Nanobody substitutions against the endoribonuclease HigB

HigB is a bacterial endoribonuclease, the toxin of a toxin–antitoxin pair. The site is a largely helical surface with adjoining loops and a stretch of strand. All structures and outcomes here are computational predictions, and none has been tested experimentally.

Target sequence: MIKTFRHKGLETFFRTGSKAGIQPSHAGKLRILLTALDNAKRPDDMNAPSWKLHGLAGDHSGHYAVRVTGNWRMTFTFEGKDAVLVNYQDYH

Starting nanobody (VHH) sequence: QVQLVESGGGLVQAGGSLRLSCAASGFTSSIASMAWFRRAPGKEREFVAAIILSIDIPFYTDSVKGRFTISRDHAKNTVSLQMNSLRPEDTAVYYCAAEGADGGDDSDPEPYYWGQGTRVTVSA

Structure prediction before any mutation:
């Protein structure tokens, strides 16, 4: 289950469906990724080939990223079976 | 040419059941995931269910959990949506969507392919 977000626009989109705080063209993919993450119990549950699941290094060790589109990523970590600190950003 | 063909829509009374199918063809690589979306009259398209084919994990929007089941046929690149305990608010055009394993073009904002839809009407 998703418990916390770092990105307020993404959280609002997840909870209400409002696209005001996200890129509207990403809404379909973000809905799929968020719903999958909300049902996930561990990072490997997000391991679809096209989502390019990978672990992050350095200061973000223990966090994971999946691809939204282009350079945009949704990132998260887990506390037990819950996804936390969910973020959404352009990785240049 | 990638094609998705939905079938199984129709008219059913509340409390009834329907089974939708989606057949995928024309993919040059394997399919990574398949999903169902729906659009009710006057509303935006909303997510219903999806399955990650490589690890066989289904997931659902909250309003259909326990009532709808997505399943796949490995041999045919086909997914089905079993819809039980149908309610009038489930009335919509249901669309199948699929994503190839390569994830499409990195610059493409919507990497999913879409079917034409199948109409489901649930009468009171």
């Amino acid at each position: 289950m998703i418990k916390t977000f770092r990105h307020k626009g993404l959280e609002t989109f997840f909870r209400t469906g409002s696209k005001a705080g996200i890129q509207p063209s990403h809404a379909g993919k973000l809905r799929i990724l968020l719903t999958a993450l909300d049902n996930a119990k561990r990072p490997d549950d997000m391991n679809a080939p096209s989502w390019k699941l990978h672990g992050l290094a350095g200061d973000h060790s223990g966090h994971y990223a999946v691809r939204v589109t282009g350079n945009w990523r949704m990132t998260f970590t887990f506390e037990g079976k819950d996804a936390v600190l969910v973020n959404y950003q352009d990785y240049h | 040419q990638v094609q998705l063909v939905e079938s199984g829509g129709g008219l059913v009374q509340a409390g009834g059941s329907l089974r939708l199918s989606c057949a995928a063809s024309g993919f040059t690589s394997s399919i990574a995931s398949m999903a169902w979306f729906r659009r009710a009259p006057g509303k935006e398209r909303e997510f219903v269910a999806a399955i990650i084919l490589s690890i066989d994990i289904p997931f659902y929007t909250d309003s259909v959990k326990g009532r709808f089941t997505i399943s796949r046929d490995h041999a045919k690149n086909t997914v089905s949506l079993q819809m039980n305990s149908l309610r009038p608010e489930d009335t919509a055009v249901y669309y199948c969507a699929a994503e190839g394993a390569d994830g499409g073009d990195d610059s493409d904002p919507e990497p999913y392919y879409w079917g034409q839809g199948t109409r489901v009407t649930v009468s009171a």

Numbering is sequential along each chain and follows no antibody scheme. Substitutions are always in the binder. Each mutant is made from and compared with the working design, the best so far, which is initially the starting nanobody.

1. I52Y replaces a CDR2 isoleucine that rests against target Ala48 and Trp51. The substitution is predicted to destabilize the complex severely and is dropped. No reliable binding pose emerges, so new contacts cannot be read. The space beside the tryptophan may be too tight for a tyrosine ring.

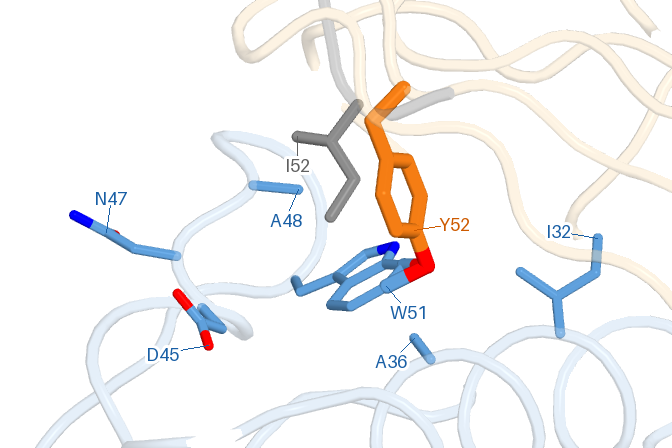
I52Y near target Ala48 and Trp51, with the old side chain gray, the new one orange and target residues blue. Throughout, dashed lines are the polar contacts of just the one model drawn; the text follows the consensus of the predictions, so the two can differ.

2. S54W in CDR2 is paired with P109Q in CDR3. The serine contacts target Pro49, and the proline target Ser25. This pair is expected to hurt and is not kept. Trp54 covers target Asn47, Ala48 and Pro49, and the Gln109 backbone hydrogen-bonds to target Thr69. These added contacts do not explain the result, though losing proline's rigidity could contribute.

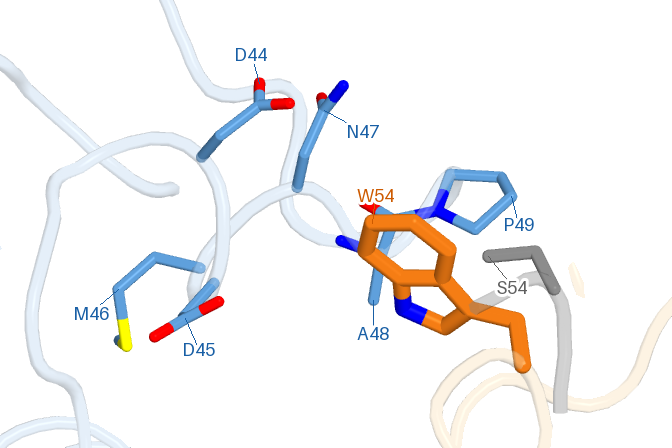
S54W beside target Asn47, Ala48 and Pro49.

3. P109S and E110Q alter CDR3, where the proline lies against target Ser25 and the glutamate grazes it. The prediction is a destabilized complex, so the working design stands. Ser109 only brushes target Thr69, and Gln110 target Gly28 and Lys29. A looser loop or the loss of negative charge near that lysine could be responsible.

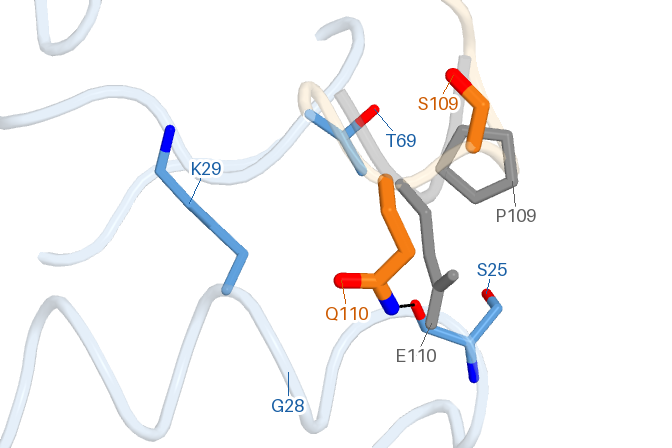
P109S and E110Q with target Ser25, Gly28, Lys29 and Thr69.

4. A32D changes a CDR1 alanine in marginal contact with target Pro49 and Ser50. It is expected to help, and the mutant becomes the working design. Asp32 fits against target Ala48, Pro49 and Ser50, hydrogen-bonding to both the backbone and side chain of the serine. The carboxylate probably anchors CDR1 by accepting bonds that a methyl group cannot.

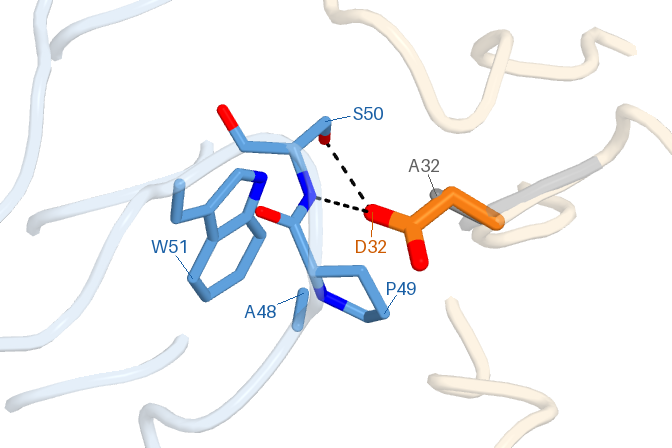
A32D next to target Ala48, Pro49 and Ser50.

5. S33Y enlarges a CDR1 serine that has no persistent target contact. Predicted to stabilize the complex, it is carried forward. Tyr33 reaches target Ile32 and Trp51. Covering this hydrophobic patch apparently outweighs two losses, the contact of binder Ser54 with target Pro49 and the hydrogen bond from binder Glu99 to target Trp51.

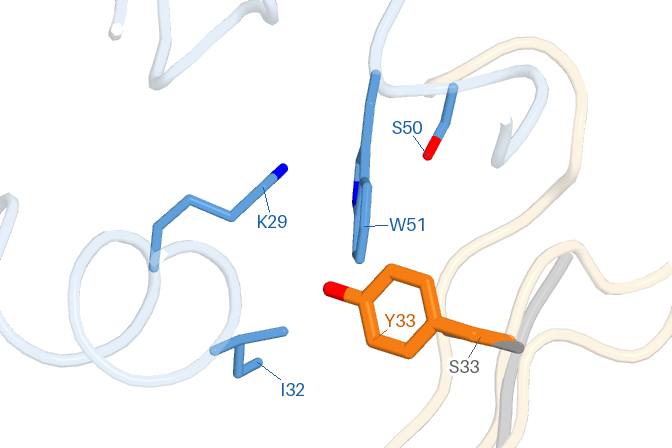
S33Y with target Ile32 and Trp51.

6. S54G and F59E both fall in CDR2. The serine skims target Asn47 and Pro49, while the phenylalanine lies across target Ile32, Thr35, Ala36, Asn39 and Trp51. The mutant is expected to hurt badly and is discarded. The binder shifts, with Gly54 making no lasting contact and Glu59 forming a salt bridge to target Arg31 and a hydrogen bond to Thr35. Binder Tyr33, Phe37 and Phe47 all lose contacts, suggesting that the polar gains cannot replace aromatic packing.

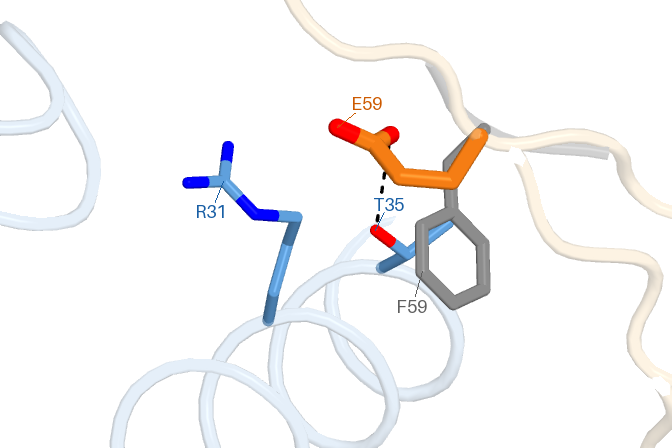
F59E near target Arg31 and Thr35, with the old binder overlaid on the new pose.

7. D32L replaces the CDR1 aspartate bonded to target Ser50, and S54Y the CDR2 serine at the edge of target Asn47 and Pro49. Strong destabilization is predicted, and neither is retained. In a shifted pose, Leu32 meets target Ala48, and Tyr54 meets target Trp51, which binder Tyr33 no longer covers. Lost hydrogen bonds, crowding by the new ring, or both may be the cause.

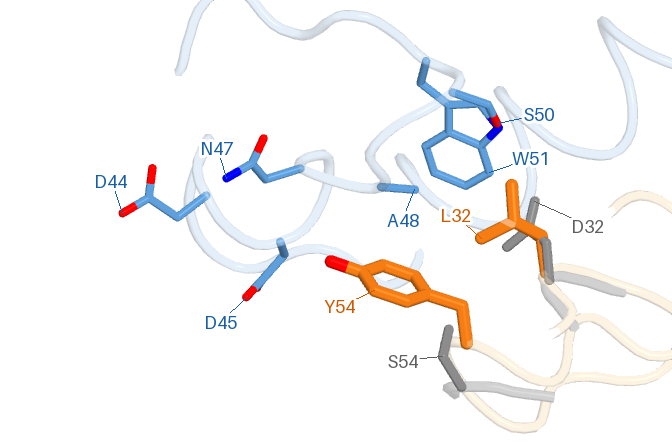
D32L and S54Y near target Ala48, Ser50 and Trp51, with the old binder overlaid on the new pose.

8. I55T exchanges a CDR2 isoleucine lying against target Asp45 and Asn47. This is expected to hurt, so isoleucine stays. Thr55 holds no stable contact, and the smaller side chain probably leaves this edge of the site less well covered.

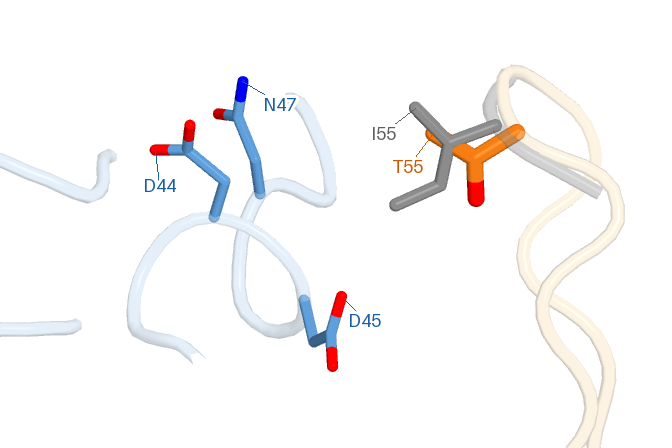
I55T beside target Asp44, Asp45 and Asn47.

9. D32S shortens the CDR1 partner of target Ser50, while E99K reverses the charge of a CDR3 glutamate salt-bridged to target Lys29. Together they are predicted to destabilize the complex greatly and are set aside. The binder cannot be placed with confidence. Repulsion between the lysines and weaker bonding to the target serine are plausible but inseparable causes.

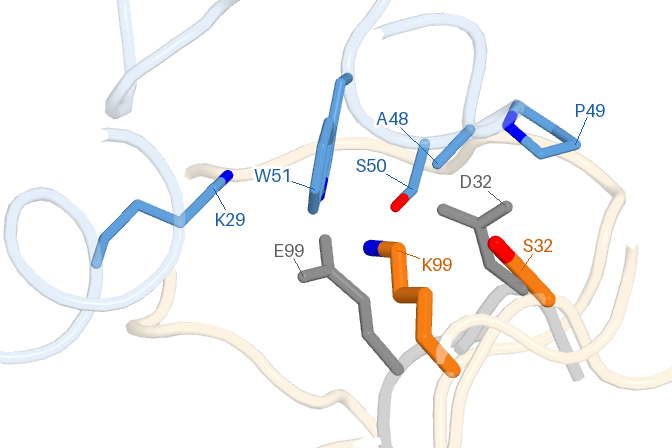
D32S and E99K with target Lys29, Pro49 and Ser50.

10. E99F and D108E change two CDR3 acids, the first paired with target Lys29 and the second just reaching target Thr69. The combination is expected to help, and both enter the working design. Phe99 contacts target Ile32, while Glu108 has no consistent partner. Binder Asp106 gains a salt bridge to target Arg73 and a backbone hydrogen bond with Gly70, and the binder Asp105 backbone bonds to target Arg67. Hydrophobic burial and a better seated loop may more than repay the lost charge pair.

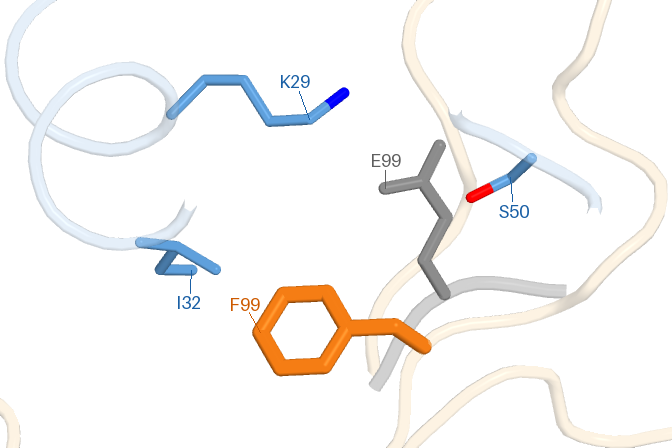
E99F near target Lys29, Ile32 and Ser50.

11. F59P replaces the CDR2 ring spanning target Ile32, Thr35, Ala36, Asn39 and Trp51, and G104D a CDR3 glycine lightly touching target Lys52 and Arg67. The complex is predicted to be heavily destabilized, and the mutant is dropped. Pro59 retains only target Thr35 and Ala36. The Asp104 backbone bonds to target Arg67, but binder Asp106 loses its bonds to target Gly70 and Arg73. Reduced packing and a disturbed CDR3 could both matter.

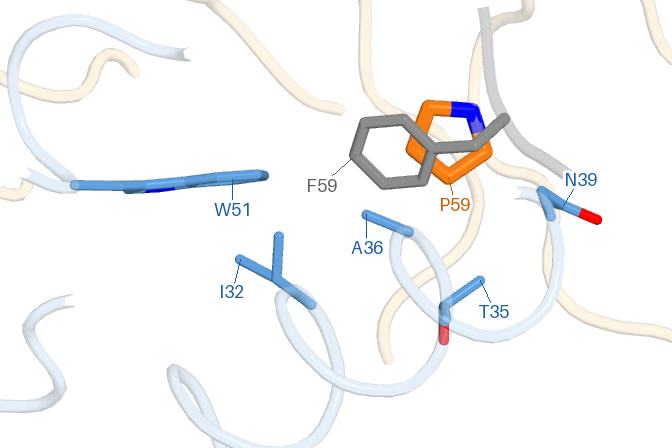
F59P with target Ile32, Thr35, Ala36, Asn39 and Trp51.

12. I52M alters the CDR2 contact with target Ala48 and Trp51, and D105Y a CDR3 residue whose backbone bonds to target Arg67. They are expected to hurt and are not adopted. Both new residues preserve those contacts, yet binder Asp106 again loses its bonds to target Gly70 and Arg73. That loss, or methionine's greater flexibility, may account for the result.

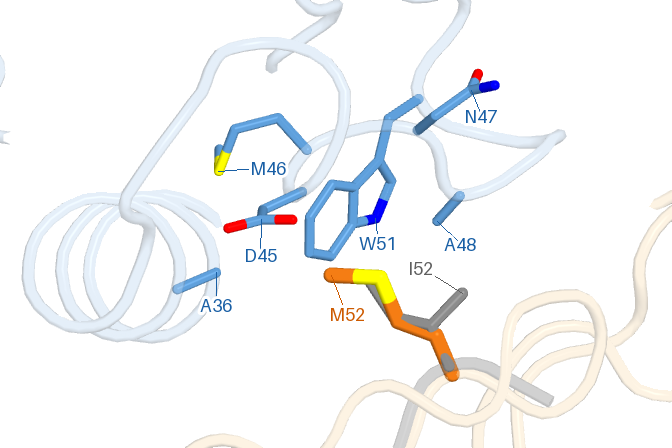
I52M beside target Ala48 and Trp51.

13. I55T recurs, now with binder Phe99 and Glu108 present and the isoleucine still against target Asp45 and Asn47. Predicted stability is essentially unchanged, and the working design stays. Thr55 only grazes target Asn47, but binder Ile57 picks up target Asp45. This compensation may explain the difference from mutant 8.

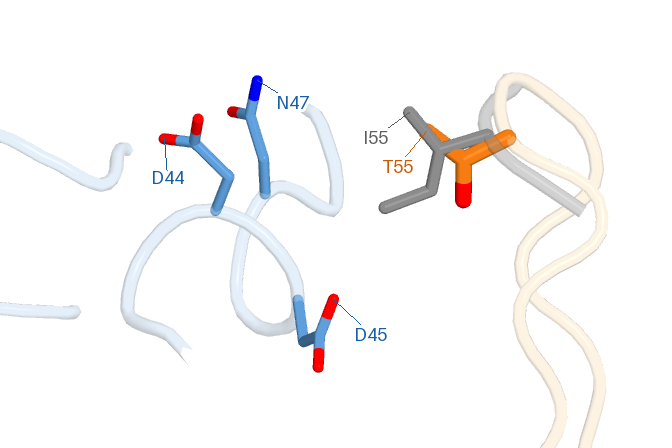
I55T with target Asp44, Asp45 and Asn47.

14. I57F in CDR2 accompanies A101K in CDR3. The isoleucine makes glancing contact with target Asp45, as the alanine does with target Pro49 and Ser50. The pair is predicted to stabilize the complex and is kept. Phe57 settles against target Asn39, Ala40 and Asp45, and Lys101 against target Pro49. Both larger side chains plausibly fill space at the rim, though their separate contributions are unknown.

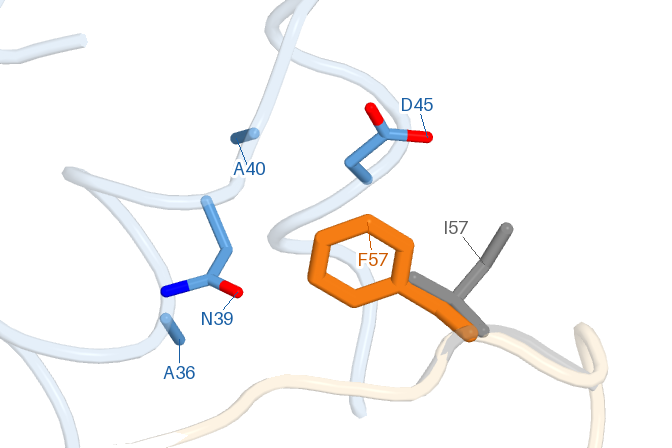
I57F near target Asn39, Ala40 and Asp45.

15. D32W puts an indole in place of the CDR1 carboxylate that contacts target Ala48 and Pro49 and bonds to Ser50. It is expected to hurt greatly, so aspartate remains. Trp32 touches target Pro49 and Ser50 without the hydrogen bonds. Binder Lys101 loses target Pro49, and binder Asp106 its salt bridge to target Arg67. Bulk seems a poor substitute for a precise polar fit.

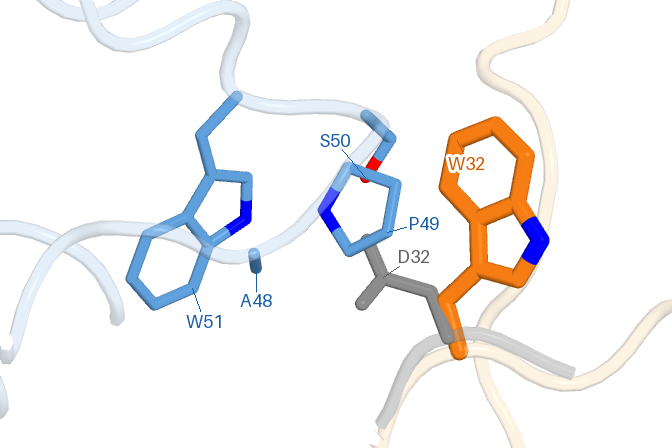
D32W next to target Ala48, Pro49 and Ser50.

16. I55L changes the CDR2 isoleucine resting on target Asp45, and G103P a CDR3 glycine that brushes target Arg67. The mutant is expected neither to help nor to hurt and is not carried forward. Leu55 contacts target Asp45 and Asn47, and Pro103 target Ser50 and Arg67. The contacts do not explain why this extra coverage brings no gain.

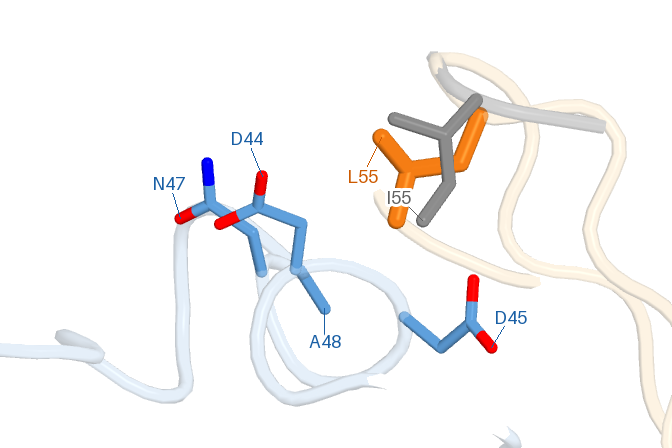
I55L beside target Asp45 and Asn47.

The best design is mutant 14, which carries A32D, S33Y, I57F, E99F, A101K and D108E. Its complex is predicted to be far more stable than the starting one, and its interface is modelled with confidence.

Final sequence: QVQLVESGGGLVQAGGSLRLSCAASGFTSSIDYMAWFRRAPGKEREFVAAIILSIDFPFYTDSVKGRFTISRDHAKNTVSLQMNSLRPEDTAVYYCAAFGKDGGDDSEPEPYYWGQGTRVTVSA

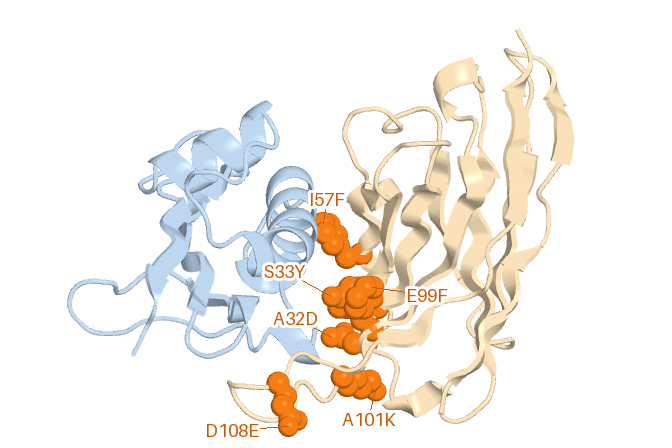
The final complex, with the target pale blue, the binder pale orange and side chains that differ from the start as orange spheres.

The predictions favor a binder that covers target Ile32, Trp51 and the neighboring helical surface with aromatic side chains, here Tyr33, Phe59, Phe99 and framework Phe47, alongside a compact hydrophobe, Ile52. At the rim, they favor binder Phe57 and an aliphatic residue at 55 near target Asp45, with binder Lys101 against target Pro49. Support for binder positions 57, 59, 99 and 101 comes only from paired substitutions.

The favored polar anchors are acidic: binder Asp32 for target Ser50, binder Asp106 for target Arg67, and binder Glu110 for target Lys29. In the binder, the predictions argue against tyrosine at 52, replacing Asp32, and combinations that remove the Phe59 ring or Pro109, put a large ring at 54, or put lysine at 99.